Nanobody variants against phosphoribosyl-ATP pyrophosphatase

The site on this phosphoribosyl-ATP pyrophosphatase from Planctomycetota is mostly helical and heavily charged, with glutamates and lysines among tyrosines and histidines. Charged groups are costly to take out of water, so a binder has to repay whatever it buries. All structures and binding outcomes here are computed predictions, and none is a measurement.

The target sequence is: MPEDDVLNRLMSEIHNKAAQLPEKSYTTHLIRGGVEKMGAKILEEAAEVVDAAEKSTASDNDHLVYEACDVLYHLWVLLGSRGVTVDDLRRELQRREGTSGLEEKASRKAPDAT

The starting nanobody (VHH) is: QVQLVESGGGLVQAGGSLRLSCAASGFTVSNSWMAWYRQAPGKQRELVAAIFRHDDTMYADFVKGRFTISRGNAKNTVYLQMNSLSVEDTAVYYCATMLRPNRDGNFDYWGQGTQVTVSS

The predicted pose of the binder on its target:
Amino acid sequence: MPEDDVLNRLMSEIHNKAAQLPEKSYTTHLIRGGVEKMGAKILEEAAEVVDAAEKSTASDNDHLVYEACDVLYHLWVLLGSRGVTVDDLRRELQRREGTSGLEEKASRKAPDAT
Amino acid sequence: QVQLVESGGGLVQAGGSLRLSCAASGFTVSNSWMAWYRQAPGKQRELVAAIFRHDDTMYADFVKGRFTISRGNAKNTVYLQMNSLSVEDTAVYYCATMLRPNRDGNFDYWGQGTQVTVSS
């Protein structure tokens, strides 16, 4: 059930925050900062993912996963503040799978760069 | 167990300064979102300052550059440097934390508070 999926629950919470803008919420702090602030946070957290991956030597995937989820959270805030849903993301990724399937069958390769 | 213990409050003359400390245990300050709130007699508890990852900070409008929130990760402690204090800053100051940054953005754990009294 999509509502039981934690990614959907996170996006639903963000839509709710974007509509209500509660004063004691970090999500509200981000949204009120606009695309510039939300974008800066996404980039900062993405750098943490790269740093965690570069420092990976043994079983430190827990930290890498933690940083990756911080990226997802901040990305979800920006997307949710604009009314984007998880279904929008699924639909685009599914579209790319179809393109990749056609690319594999036809061996054309060009559209799969992203 | 998560615990927050505030200290550094006291009596200070208007125009003076105080530094509040919030010692944390049961979690790591550097990985948590921390805030200071205050409550004056007969008033609702209100946000003073918050600090998030990468020195992202948020201040109430009444702070007007007089207060600075910071953390000392080596001591697992959060600070509130309060300068240019006025009688209107008299309140009990509370430290709060949000352990999981991905939760709905609410601060769930609170200290017992430290009294700040500003005399004119």

Numbering runs sequentially along each chain and follows no antibody scheme. Every mutation is in the nanobody and is made on the parent, the best design so far. The starting design has no reliably predicted placement on the target.

Mutating aspartate 56 to isoleucine in CDR2 decreases predicted affinity. A carboxylate gives way to a branched hydrocarbon, but neither design is placed well enough for contacts to explain the result. The starting design remains the parent.

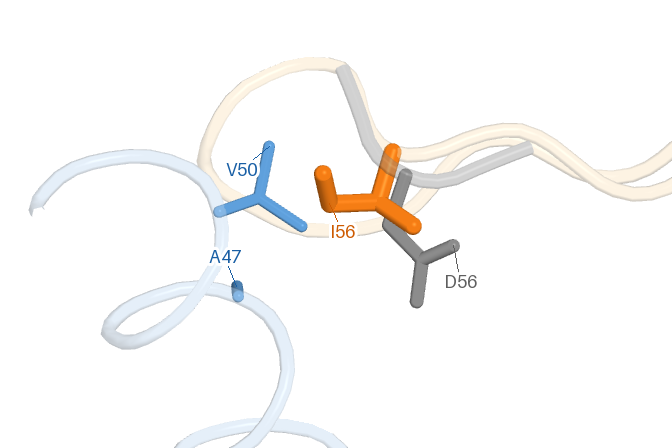
Aspartate 56 (gray) to isoleucine (orange), with target Ala47 and Val50 (blue) and the parent laid onto the variant's pose. Only one of the repeated predictions is pictured each time, with dashes for its possible hydrogen bonds; some don't hold up in repeat predictions, and the text doesn't count them.

With asparagine 31 to leucine in CDR1 and phenylalanine 52 to glutamine in CDR2, predicted affinity decreases. One position becomes greasier while the other loses its ring. The pose is still uncertain, neither mutation can be singled out, and both are dropped.

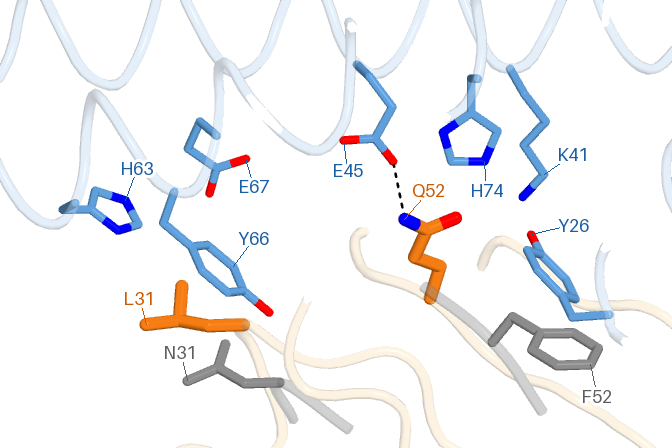
Asparagine 31 to leucine and phenylalanine 52 to glutamine, with target residues including Tyr26, Lys41 and Tyr66.

Arginine 53 to leucine in CDR2, paired with asparagine 102 to tryptophan in CDR3, also decreases predicted affinity. Removing a positive charge may be costly against so acidic a surface, though there is no dependable pose to support that inference. The parent stays.

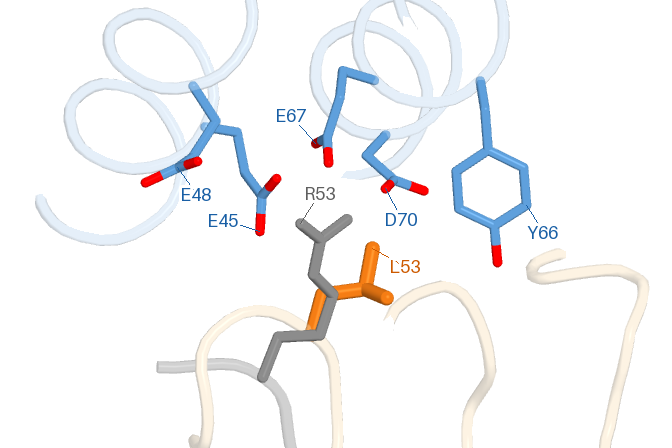
Arginine 53 to leucine, with target Glu45, Glu48, Tyr66, Glu67 and Asp70.

The next variant combines histidine 54 to phenylalanine in CDR2 with proline 101 to asparagine in CDR3, and predicted affinity increases. A credible pose now appears, in which Phe54 lies against target Glu44, Glu45 and Glu48, while Asn101 only grazes target Tyr66. The ring may rest on the glutamates' methylene groups, and removing proline may free the CDR3 backbone. Either could account for the gain, and both are carried forward.

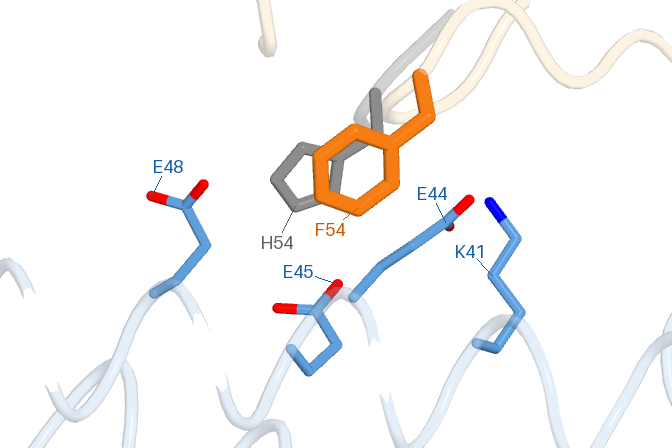
Histidine 54 to phenylalanine, with target Lys41, Glu44, Glu45 and Glu48.

Changing aspartate 56 to asparagine and methionine 58 to leucine, both in CDR2, decreases predicted affinity sharply. In the parent, Asp56 forms salt bridges with target Lys37 and Lys41 and hydrogen-bonds to target His29, which Met58 also touches. The variant has no trustworthy pose and is discarded. A neutral amide cannot keep those salt bridges, which is a plausible cause, although the shorter leucine may contribute.

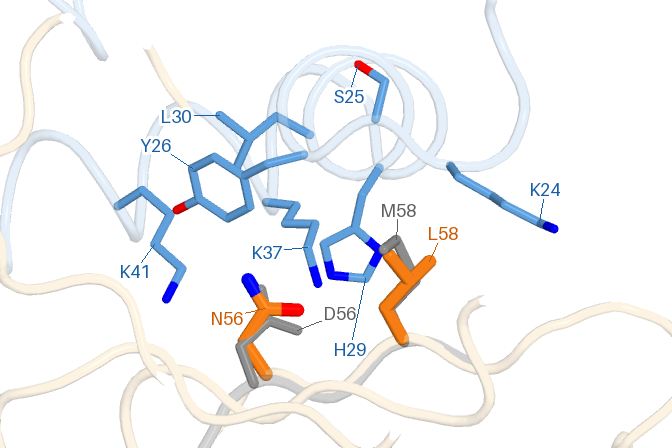
Aspartate 56 to asparagine and methionine 58 to leucine, overlaid on the parent's pose, with target residues including His29, Lys37 and Lys41.

Tryptophan 33 to glutamine in CDR1 and phenylalanine 54 to leucine in CDR2 together bring a large decrease in predicted affinity. The parent's Trp33 rests on target Tyr26 and its Phe54 on the target's glutamates. Without these rings the placement becomes uncertain, suggesting that at least one broad, flat side chain is needed. The parent keeps both.

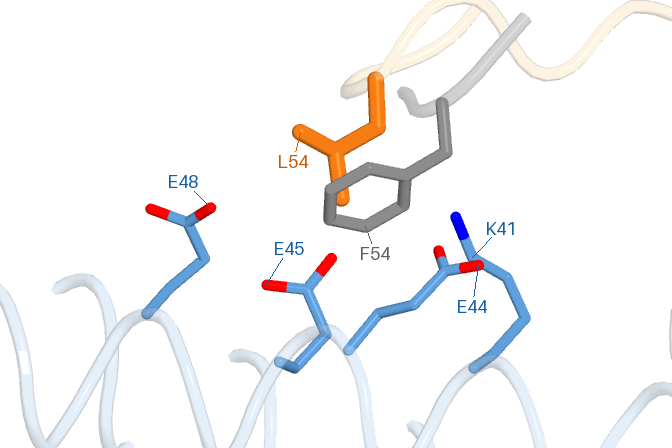
Phenylalanine 54 to leucine, with target Lys41, Glu44, Glu45 and Glu48.

In CDR3, arginine 103 to glycine with glycine 105 to leucine increases predicted affinity. Arg103 leans on target Tyr73, whereas Gly103 makes a backbone-to-backbone hydrogen bond with target Tyr26. Leu105 reaches target Lys24, where glycine has no lasting contact, and the binder's Asp104 gives up its packing against target Lys17 and its contacts with Ser25. The loop seems to settle differently, with the credit impossible to divide. This variant becomes the parent.

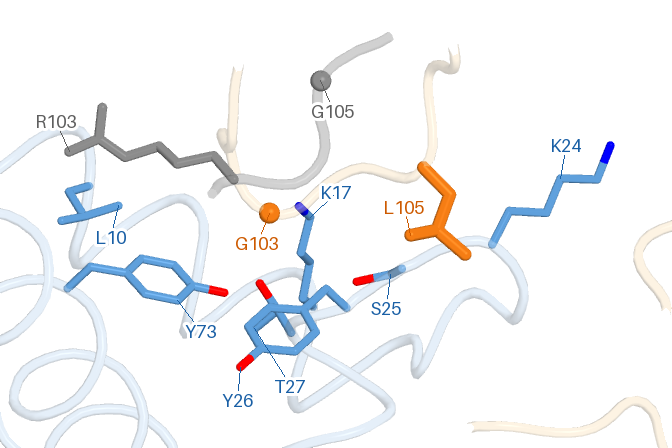
Arginine 103 to glycine and glycine 105 to leucine, with target residues including Lys24, Tyr26 and Tyr73.

Phenylalanine 54 to tyrosine leaves predicted affinity about the same. The ring stays against target Glu44, loses Glu45 and exchanges packing on Glu48 for a hydrogen bond. That bond may merely repay the lost packing and the cost of taking a hydroxyl out of water. Phe54 is retained.

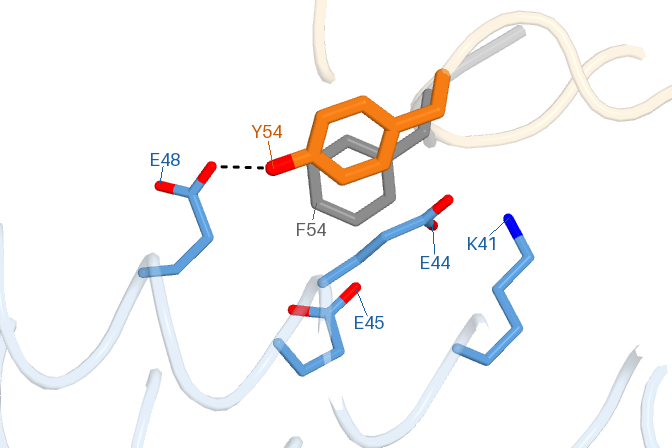
Phenylalanine 54 to tyrosine, with target Lys41, Glu44, Glu45 and Glu48.

When threonine 57 to asparagine in CDR2 accompanies leucine 105 to histidine in CDR3, predicted affinity decreases. Either residue at 57 just brushes target His29, but His105 lacks the leucine's contact with target Lys24. Gly103 also loses its bond to target Tyr26, and Asp104 resumes its earlier contacts with target Lys17 and Ser25. This reversal suggests that Leu105 helps hold the loop in place. Neither mutation is kept.

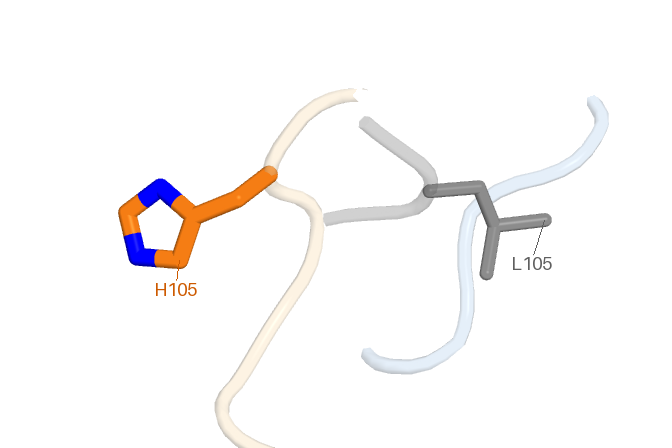
Leucine 105 to histidine, with the parent laid onto the variant's pose and no target residue near enough to draw.

Phenylalanine 52 to aspartate in CDR2 plus aspartate 104 to proline in CDR3 decreases predicted affinity steeply. In the parent, Phe52 sits against target Tyr26 and His29, and Asp104 pairs with target Lys17 despite the nearby negative charge of target Glu13. The variant cannot be placed reliably and is set aside. The missing ring, the missing salt bridge or proline's rigidity could each be responsible.

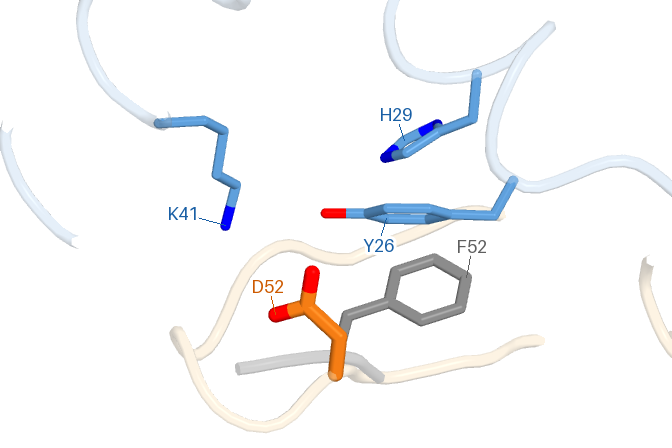
Phenylalanine 52 to aspartate, overlaid on the parent's pose, with target Tyr26, His29 and Lys41.

On its own, asparagine 101 to histidine in CDR3 increases predicted affinity. Asn101 only skims target Tyr66 and Asp70, while His101 hydrogen-bonds to Asp70 and lies against target Tyr73. The backbone of the binder's Leu99 also gains a hydrogen bond to Tyr66. Imidazole probably suits this spot because it offers both a donor for the carboxylate and a flat face for the tyrosine. His101 joins the parent.

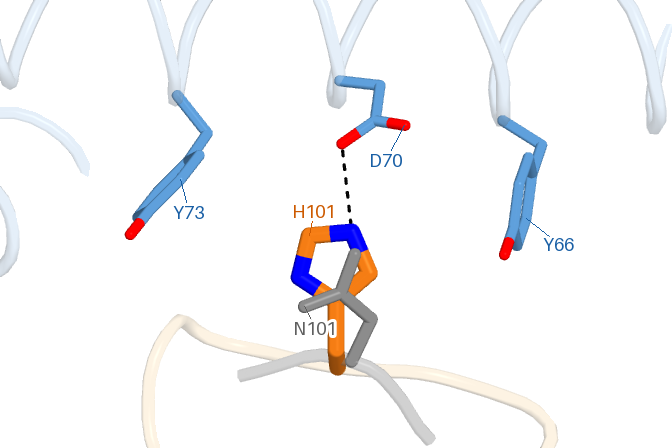
Asparagine 101 to histidine, with target Tyr66, Asp70 and Tyr73.

For phenylalanine 54 to histidine in CDR2 with arginine 100 to glycine in CDR3, predicted affinity decreases. His54 touches target Glu44 and Glu48 and hydrogen-bonds to the latter, but misses Glu45. Gly100 loses the arginine's packing on target Tyr66. Elsewhere, Leu99 loses its bond to that tyrosine, and Asp56 parts from target Lys41. The losses span both loops, so blame cannot be assigned, and the parent is unchanged.

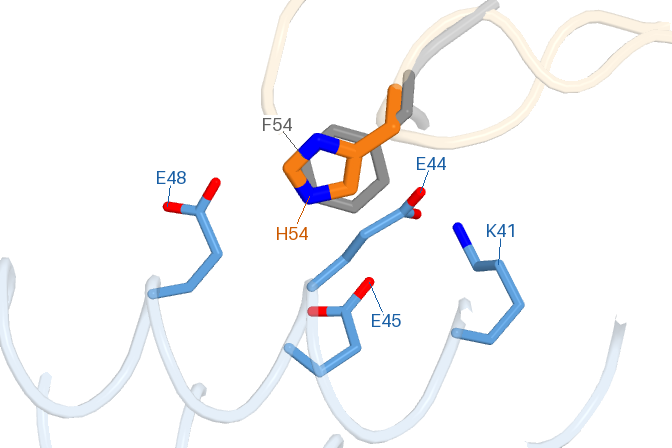
Phenylalanine 54 to histidine, with target Lys41, Glu44, Glu45 and Glu48.

Pairing phenylalanine 54 to histidine with methionine 58 to histidine decreases predicted affinity greatly. His54 touches target Glu44 and bonds to Glu48, His58 still meets target His29, and Leu99 loses its bond to target Tyr66. These modest changes do not explain so large a drop, especially as tyrosine at 54 makes the same contacts without penalty. Both mutations are dropped.

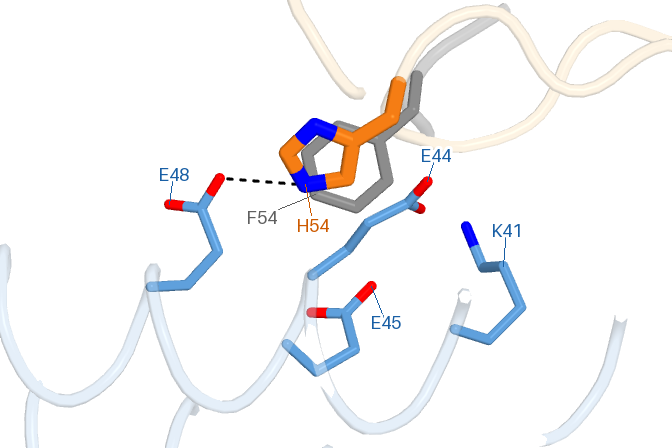
Phenylalanine 54 to histidine in this variant, with target Lys41, Glu44, Glu45 and Glu48.

After glycine 103 to glutamine, predicted affinity is essentially unchanged. Gln103 keeps the backbone bond to target Tyr26 and adds packing on target Tyr73, while Leu105 picks up target Ser25. However, His101 loses target Asp70 and Tyr73, and Leu99 its bond to target Tyr66. Gains and losses appear to cancel, perhaps because positions 101 and 103 compete for one patch. The parent keeps glycine.

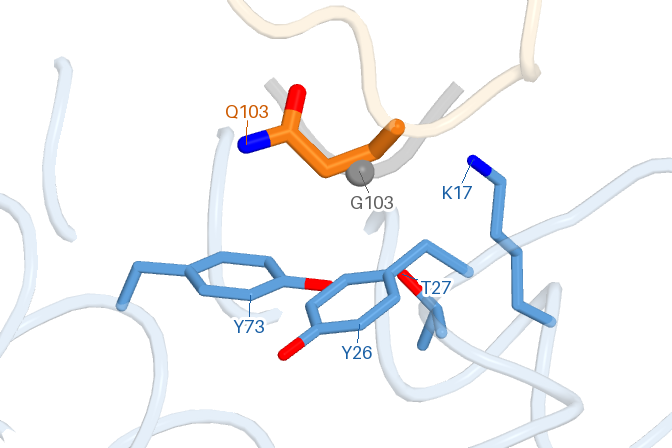
Glycine 103 to glutamine, with target Lys17, Tyr26, Thr27 and Tyr73.

Phenylalanine 52 to leucine with arginine 100 to serine decreases predicted affinity. Leu52 still meets target Tyr26 but no longer His29, and Ser100 hardly reaches target Tyr66, on which the arginine rests. His101 gains contact with target Tyr26, and the Gly103 backbone bonds to target Lys17 and Thr27. These additions apparently fail to make up for the smaller side chains, and the variant is not kept.

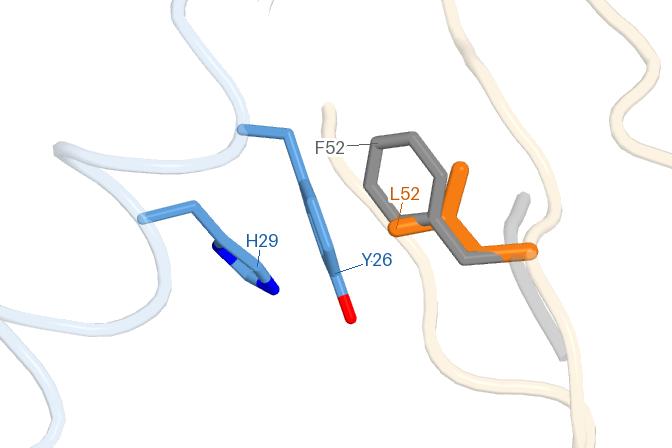
Phenylalanine 52 to leucine, with target Tyr26 and His29.

With glycine 103 to tyrosine and aspartate 104 to glutamate, predicted affinity increases. In place of glycine's backbone bond, Tyr103 lies against target Tyr26 and Tyr73 and hydrogen-bonds to target Asp70. His101 leaves Asp70 and Tyr73 to bond with target Tyr66, which Leu99 releases, and Met58 gains target Lys24. Like aspartate, Glu104 pairs with target Lys17 close to Glu13. The contacts point toward the tyrosine, but no variant isolates it. Both mutations are carried forward.

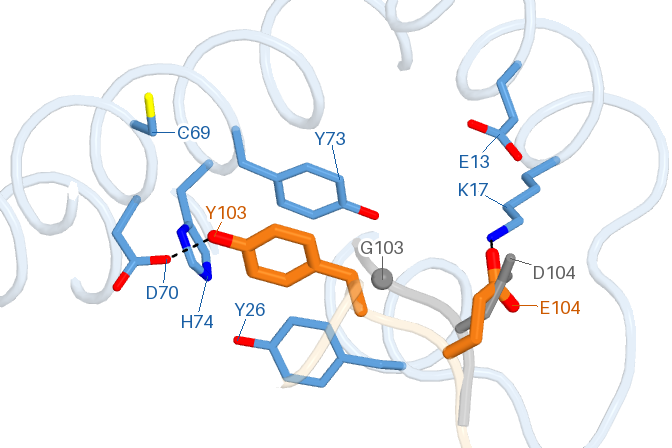
Glycine 103 to tyrosine and aspartate 104 to glutamate, with target residues including Lys17, Tyr26, Asp70 and Tyr73.

Arginine 53 to valine together with tyrosine 103 to asparagine causes a large decrease in predicted affinity. Arg53 forms salt bridges with target Glu45, Glu48, Glu67 and Asp70 and a backbone hydrogen bond with target Lys41, whereas Val53 only grazes that lysine. Asn103 keeps target Tyr73 but loses Tyr26 and Asp70, and Phe54 slips off target Glu45. Leaving the acidic cluster without a countercharge is probably costly, though the lost ring may matter too. The parent stands.

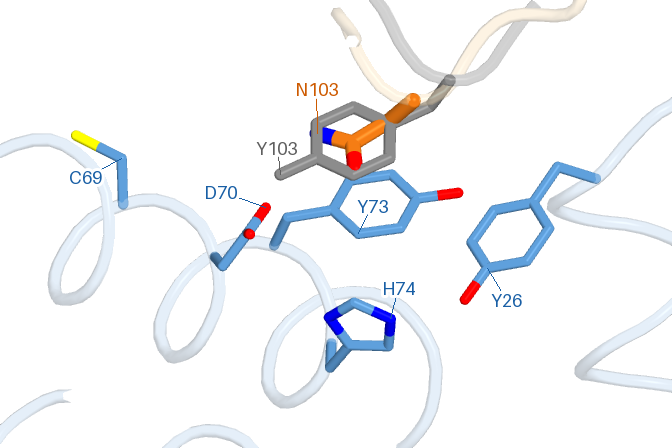
Tyrosine 103 to asparagine, with target residues including Tyr26, Asp70 and Tyr73.

The best design overall differs from the start by Phe54, His101, Tyr103, Glu104 and Leu105. Its predicted affinity is far higher, and its interface is modelled with moderate confidence.

Its sequence is: QVQLVESGGGLVQAGGSLRLSCAASGFTVSNSWMAWYRQAPGKQRELVAAIFRFDDTMYADFVKGRFTISRGNAKNTVYLQMNSLSVEDTAVYYCATMLRHNYELNFDYWGQGTQVTVSS

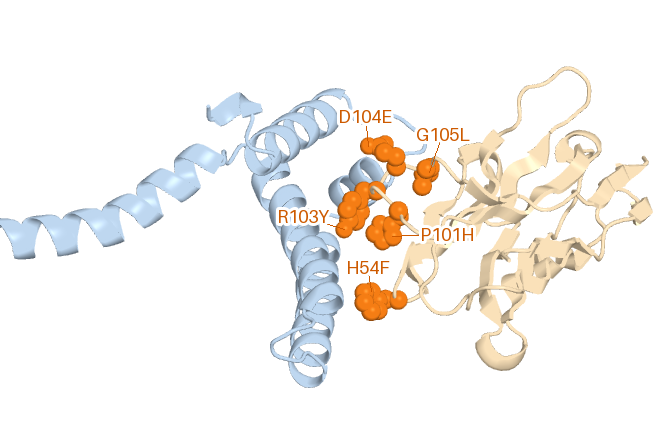
The whole final complex, with the target pale blue, the binder pale orange and the side chains that differ from the start as orange spheres.

The predictions favor a binder that matches this target's charges locally and surrounds them with rings. In CDR2, that means arginine at 53 for the target's acidic cluster and aspartate at 56 for its Lys37 and Lys41. Phenylalanine or tyrosine at 54 covers the glutamates around target Glu44. The binder's Trp33 and Phe52 meet target Tyr26, while Phe52 and Met58 meet target His29.

In CDR3, the predictions favor hydrogen-bonding rings, histidine at 101 and tyrosine at 103, facing target Tyr66, Asp70 and Tyr73. An acid at 104 pairs with target Lys17, and leucine at 105 joins framework Leu47 against target Lys24.

The changes to avoid are neutralizing 53 or 56, removing the rings at 33, 52, 54 or 103, shortening Arg100, and placing histidine at 54, 58 or 105 or proline at 104. Nearly all of these warnings come from paired mutations, so they are firmer for the combinations than for any one residue.